Student: What is the target, and where does the binder sit on it?

Tutor: It is a DUF86 domain-containing protein, possibly just one domain of it. The site spans helical surface and an adjoining loop.

Student: Here is the target sequence: MQRDRAYMLDIIEAAKLAVSYIENKRKEDFLNDIQCQDAVIRRLEIIGEAARRITDETMTAFPSLPWREMIGIRNIMIHEYNDVDLDIVFKTVQKDLPSLIKSLEEILK

And the starting nanobody: EVQLVESGGGLVQAGGSLRLSCVASGIDVGDYPMAWYRQPPGNERDWVATIWFWGTTYADSVKGRFTVSRDNAKNTLYLQMNSLEPEDTATYYCWDDARQIWGQGTLVTVSS

The two are predicted to dock like this:
Amino acid sequence: MQRDRAYMLDIIEAAKLAVSYIENKRKEDFLNDIQCQDAVIRRLEIIGEAARRITDETMTAFPSLPWREMIGIRNIMIHEYNDVDLDIVFKTVQKDLPSLIKSLEEILK
Amino acid sequence: EVQLVESGGGLVQAGGSLRLSCVASGIDVGDYPMAWYRQPPGNERDWVATIWFWGTTYADSVKGRFTVSRDNAKNTLYLQMNSLEPEDTATYYCWDDARQIWGQGTLVTVSS
């Protein structure tokens, strides 16, 4: 549990940065901004790396969180032929990360 | 003002099916994760399922039998419940995570 807290904090930090990078962008702006794209993708990879280190005990205790999806985040982002799906990247950050942050912060209080 | 209104509950025999609806107003069901919870008679409210953009998560007790979905055009969250068991008897609530809001609930009774 205590090592898992550090990994959950890593997830929160990476998620907050990804959210901040797109906070006031339209999808079209994101699709045309390679630097932002690279920064967001790196934050999502960090989320996946930290999630892979979290114990099964913690995942079982908080089963409503999308642990499997976080662990496999590269597979979610990648199209056939190993291209990144930037629409999925943008929507993941926009739609799921705010709630993920809130849920993890509740666990750590 | 955000409101969530559940419907579709009722009496059903074991092995049967029901589809619950949660109609949202004041929010879009597609913008944030939403969830179903249930409260069995005399017990605490239990998590049932959450729909994320990433995918769906389910409590072990309902995996393979229940499916959560949403229809953005109708602004409605659904819970399809198949192979119902008496242990599924509960008041079912939808939950908006972003606003921390419950619906009023719809009662499901599964008879043996």

How should I read the results?

Tutor: All structures and binding outcomes here are computer predictions, not measurements. Numbering is sequential along each chain, with no antibody scheme. Each mutant is built on the best design so far and compared with it.

Student: What happens with glutamate in place of Phe53, in CDR2?

Tutor: That is predicted to weaken binding. Phenylalanine lies against the target's Lys91, Thr92 and Lys95. Glutamate keeps the backbone hydrogen bond to the target's Asp96 but packs only against Lys91, and the binder's Asp31 loses its salt bridge to Lys95. The ring's fit seems worth more than a negative charge near these lysines.

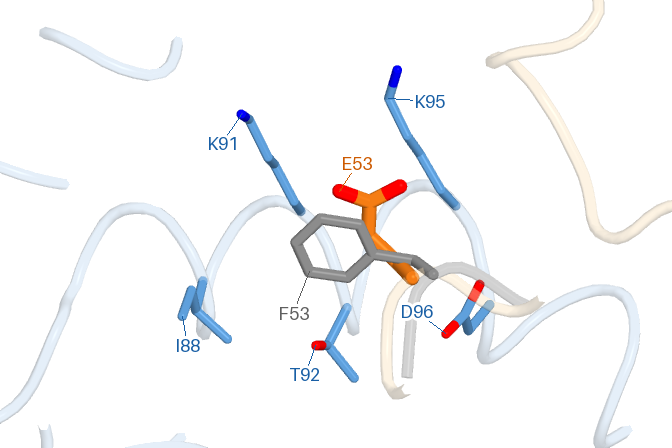
Glutamate in place of Phe53 near the target's Lys91, Thr92 and Lys95, with the old side chain gray, the new one orange and target residues blue. Here and below, any dashes link polar atoms that lie close in one sampled model; a bond that most other predictions lack is treated as absent in the text.

Student: And lysine in place of Gly55, also in CDR2?

Tutor: This mutant is far less likely to bind, by the model. Glycine only grazes the target's Glu69, and with lysine there is no reliable placement of the binder. Perhaps the loop needs glycine's backbone freedom or has no room for a long side chain.

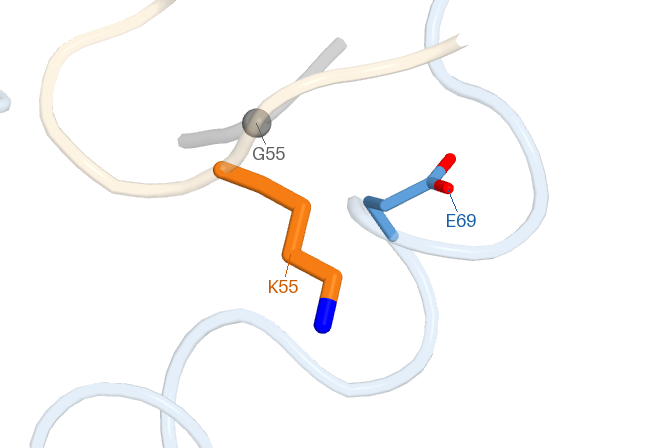
Lysine in place of Gly55, with the target's Glu69.

Student: What about leucine in place of Thr57, further along CDR2?

Tutor: Predicted binding hardly changes, so threonine stays. Leucine gives up a hydrogen bond to the backbone of the target's Ser64 and extends its packing from Ser64 to Leu65 and Pro66. The loss and gain may cancel.

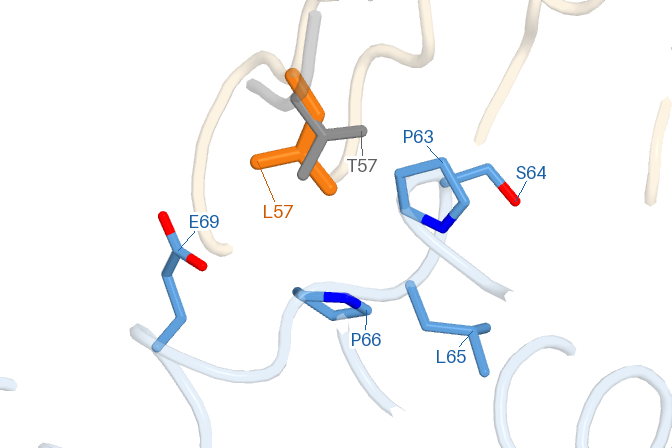
Leucine in place of Thr57, with the target's Ser64, Leu65 and Pro66.

Student: Glycine in place of Pro33, in CDR1?

Tutor: By the model, that makes the nanobody less likely to bind. Proline rests on the target's Ser99, while glycine makes no lasting contact, and the binder's Phe53 slips off the target's Lys95. Proline's rigidity may help position its neighbours.

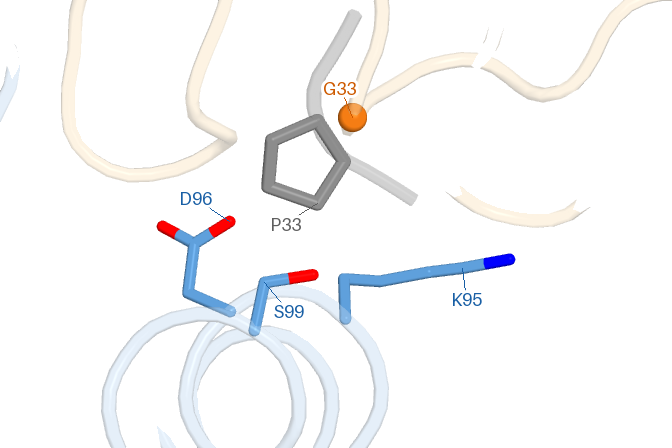
Glycine in place of Pro33, with the target's Lys95, Asp96 and Ser99.

Student: How does tryptophan in place of Phe53 fare?

Tutor: It is predicted to weaken binding. The larger ring keeps phenylalanine's contacts. Nearby, the binder's Trp54 stops packing against the target's Asp96, while the binder's Thr57 reaches the target's Pro66. These shifts don't clearly explain the decline, though phenylalanine may simply fit better.

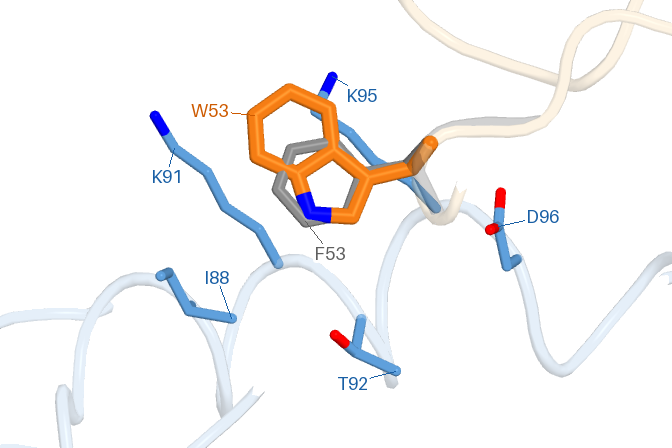
Tryptophan in place of Phe53, with the target's Lys91, Thr92, Lys95 and Asp96.

Student: And tyrosine in place of Trp52, in CDR2?

Tutor: A sharp weakening of binding is predicted. Tryptophan hydrogen-bonds to the backbone of the target's Ser64 and nestles among Leu65, Pro66, Asp96, Ser99 and Leu100, bridging loop and helix. With tyrosine the model settles on no trustworthy complex. Presumably the smaller ring cannot reproduce that fit.

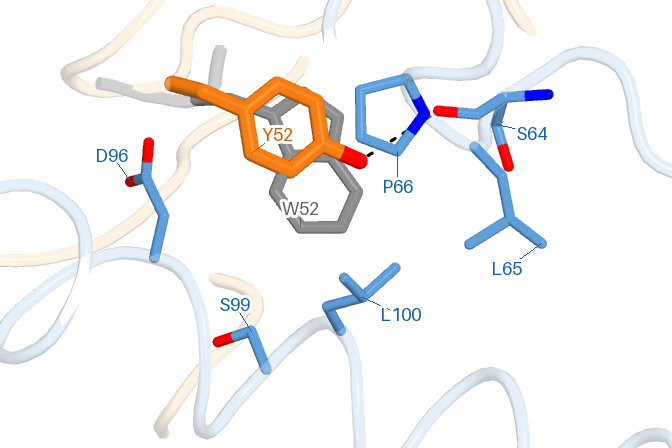
Tyrosine in place of Trp52, with the target's Ser64, Leu65, Pro66 and Leu100.

Student: What does serine in place of Tyr32 do, in CDR1?

Tutor: It makes the mutant more likely to bind, by the model, and this becomes the best design so far. Either residue just brushes the target's Lys95, and the binder's Trp54 loses its packing against the target's Asp96, so the contacts leave the gain unexplained.

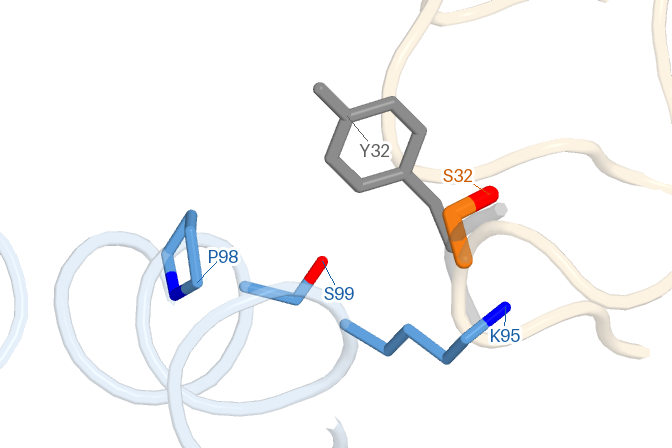
Serine in place of Tyr32, with the target's Lys95, Pro98 and Ser99.

Student: With Ser32 in, what about glutamate in place of Gln100, in CDR3?

Tutor: The edit is predicted to strengthen binding and is carried forward. Glutamine scarcely reaches the target's Lys102, whereas glutamate forms a salt bridge with it. The two side chains have similar shapes, so the charge probably accounts for the gain.

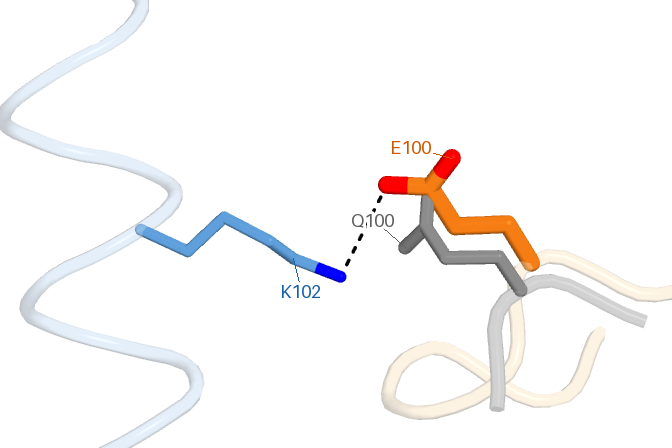
Glutamate in place of Gln100, with the target's Lys102.

Student: Isoleucine in place of Trp54, in CDR2?

Tutor: By the model, this mutant is more likely to bind, so Ile54 joins Ser32 and Glu100. Tryptophan contacts the target's Pro66, Glu69, Met70, Thr92, Leu97 and Leu100. Isoleucine lets go of Met70, Leu97 and Leu100, picks up Ile76 and keeps the backbone hydrogen bond to Asp96. A compact nonpolar side chain may sit more comfortably in this largely hydrophobic pocket, despite touching less of it.

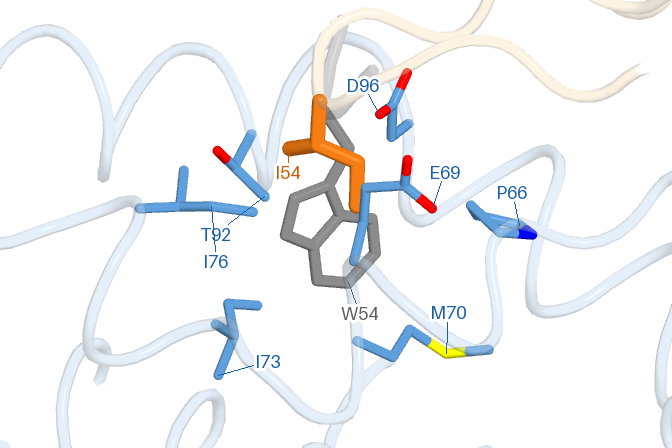
Isoleucine in place of Trp54, with the target's Pro66, Glu69, Met70, Ile76 and Thr92.

Student: And serine in place of Thr56, in the same loop?

Tutor: Binding is predicted to stay about level, and threonine remains. Both only skim the target's Glu69, so the methyl group appears to matter little.

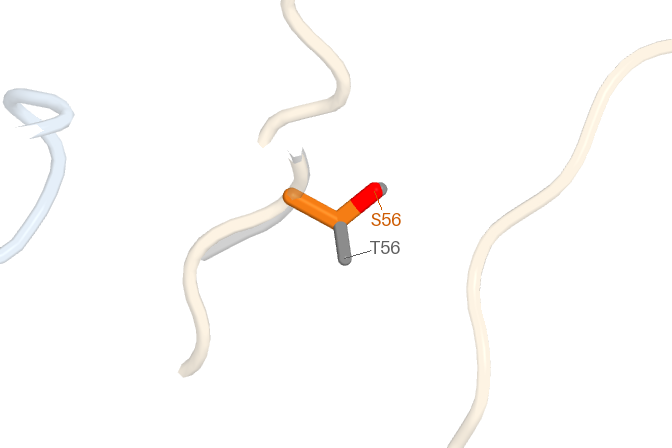
Serine in place of Thr56, with no target residue close enough to be drawn.

Student: What about serine in place of Asp31, in CDR1?

Tutor: The mutant is about as likely to bind, by the model, and is not adopted. Aspartate's salt bridge with the target's Lys95 gives way to a glancing contact. That bridge seems dispensable, perhaps because water competes for the charges.

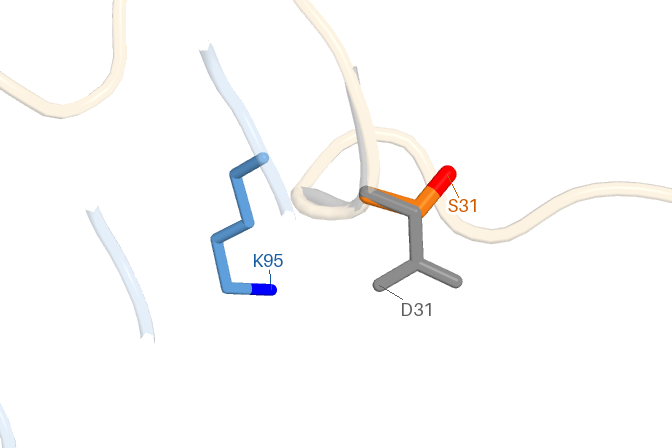
Serine in place of Asp31, with the target's Lys95.

Student: Serine in place of Asp97, in CDR3?

Tutor: There is no real change in predicted binding, so aspartate is retained. Serine loses the salt bridge to the target's Lys102 but preserves the hydrogen bond to Ser99 and the backbone hydrogen bond to Lys102. The charge looks optional, possibly because the binder's Glu100 also pairs with that lysine.

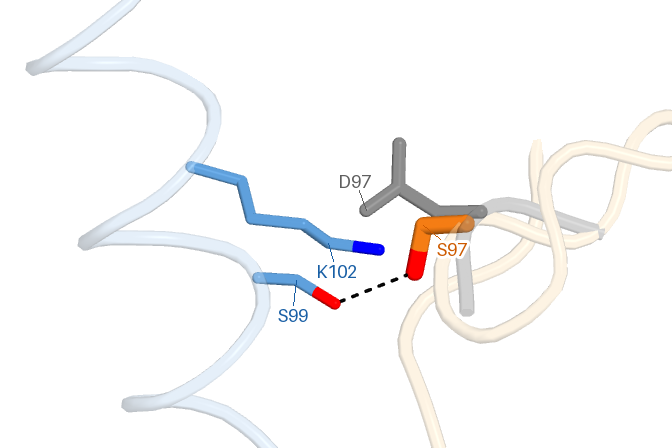
Serine in place of Asp97, with the target's Ser99 and Lys102.

Student: And isoleucine in place of Asp97?

Tutor: That edit is predicted to weaken binding. The hydrogen bonds and salt bridge disappear, leaving a faint touch on the target's Ser99. The binder's Phe53 also leaves the target's Ile88, Lys91 and Thr92 for Asp96. Since serine is tolerated, a small side chain that can hydrogen-bond seems to be what counts.

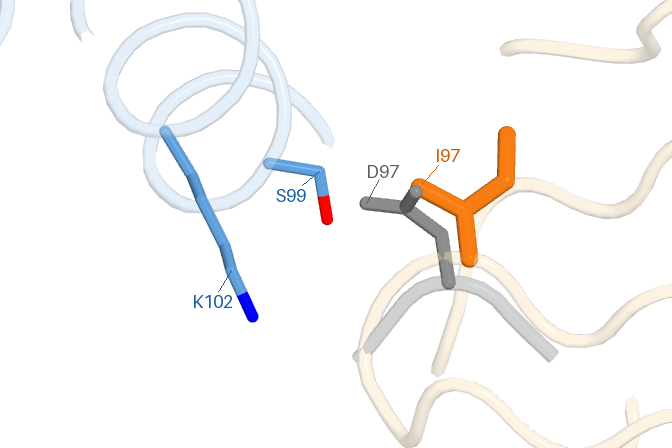
Isoleucine in place of Asp97, with the target's Ser99 and Lys102.

Student: How about serine in place of Ile54?

Tutor: The nanobody becomes much less likely to bind, by the model. Serine adds a hydrogen bond to the target's Asp96 but loses Pro66, Ile76 and Thr92, packing only against Glu69. A polar bond apparently cannot make up for an underfilled pocket.

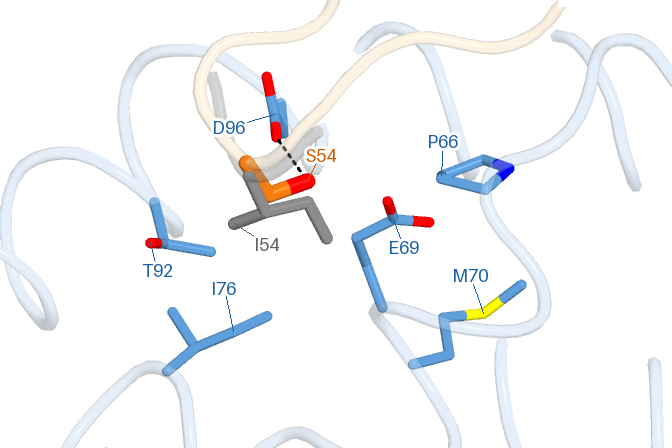
Serine in place of Ile54, with the target's Pro66, Glu69, Ile76, Thr92 and Asp96.

Student: And valine in place of Ile54?

Tutor: Predicted binding is essentially unchanged, and isoleucine stays. Valine keeps the packing against the target's Pro66, Glu69, Ile76 and Thr92, along with the backbone hydrogen bond to Asp96. Either branched, nonpolar side chain seems sufficient.

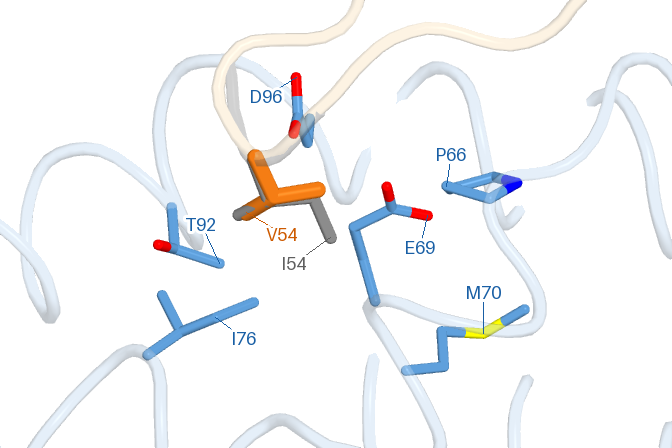
Valine in place of Ile54, with the target's Pro66, Glu69, Ile76 and Thr92.

Student: Aspartate in place of Gly30, in CDR1?

Tutor: By the model, it is neither more nor less likely to bind, so glycine is kept. The hydrogen bond to the target's Lys95 comes from the binder's backbone and survives, while the new charge forms no salt bridge.

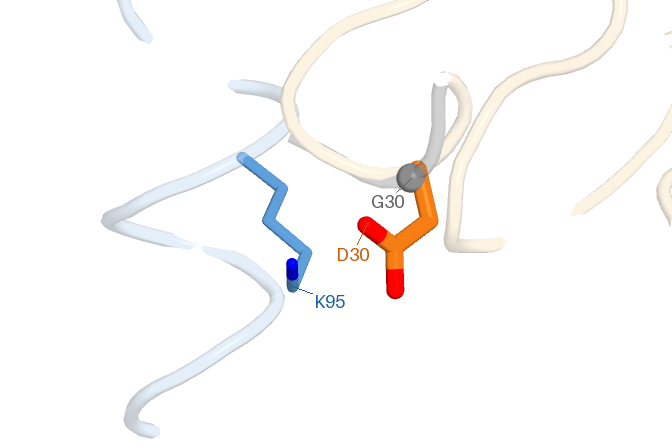
Aspartate in place of Gly30, with the target's Lys95.

Student: What about asparagine in place of Thr50, in CDR2?

Tutor: It makes little difference to predicted binding and is left out. Both residues lie at the fringe of the target's Ser64, with little contact to gain or lose.

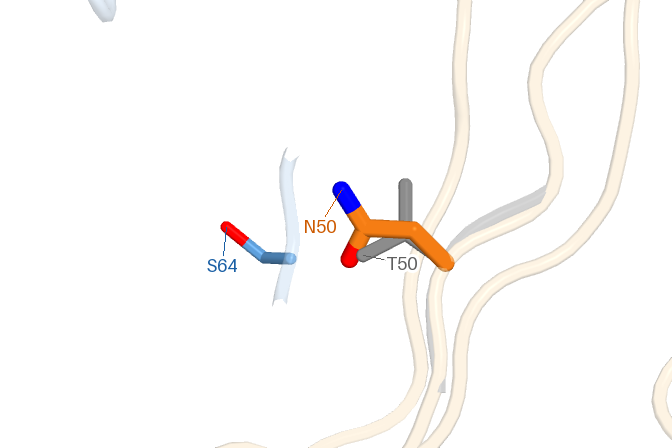
Asparagine in place of Thr50, with the target's Ser64.

Student: Which design is best overall?

Tutor: The one with serine in place of Tyr32, isoleucine in place of Trp54 and glutamate in place of Gln100. By the model, it is far more likely to bind than the starting nanobody, and its interface is predicted with confidence.

Its sequence is: EVQLVESGGGLVQAGGSLRLSCVASGIDVGDSPMAWYRQPPGNERDWVATIWFIGTTYADSVKGRFTVSRDNAKNTLYLQMNSLEPEDTATYYCWDDAREIWGQGTLVTVSS

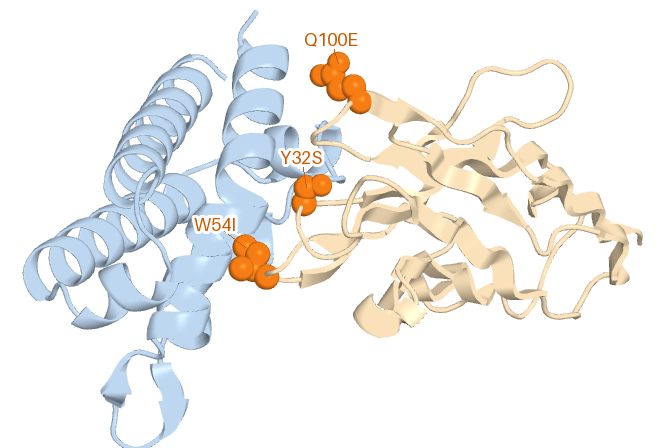
The whole final complex, with the target pale blue, the binder pale orange and the side chains that differ from the start as orange spheres.

Student: So what does this target want from a binder?

Tutor: The predictions favor a nonpolar core in CDR2: Trp52 bridging the target's loop and helix, Phe53 against the target's Lys91, Thr92 and Lys95, and isoleucine or valine at binder position 54, facing the target's Pro66 and Ile76. Around that core they favor Gly55, Pro33 and Ser32. In CDR3 they prefer aspartate or serine at 97, hydrogen-bonded to the target's Ser99, and glutamate at 100, paired with the target's Lys102. Binder positions 30, 31, 50, 56 and 57 tolerate the edits tried.

Above all, they argue against tyrosine at 52, serine at 54 and lysine at 55. They also disfavor glutamate or tryptophan at 53, tryptophan at 54, glycine at 33 and isoleucine at 97.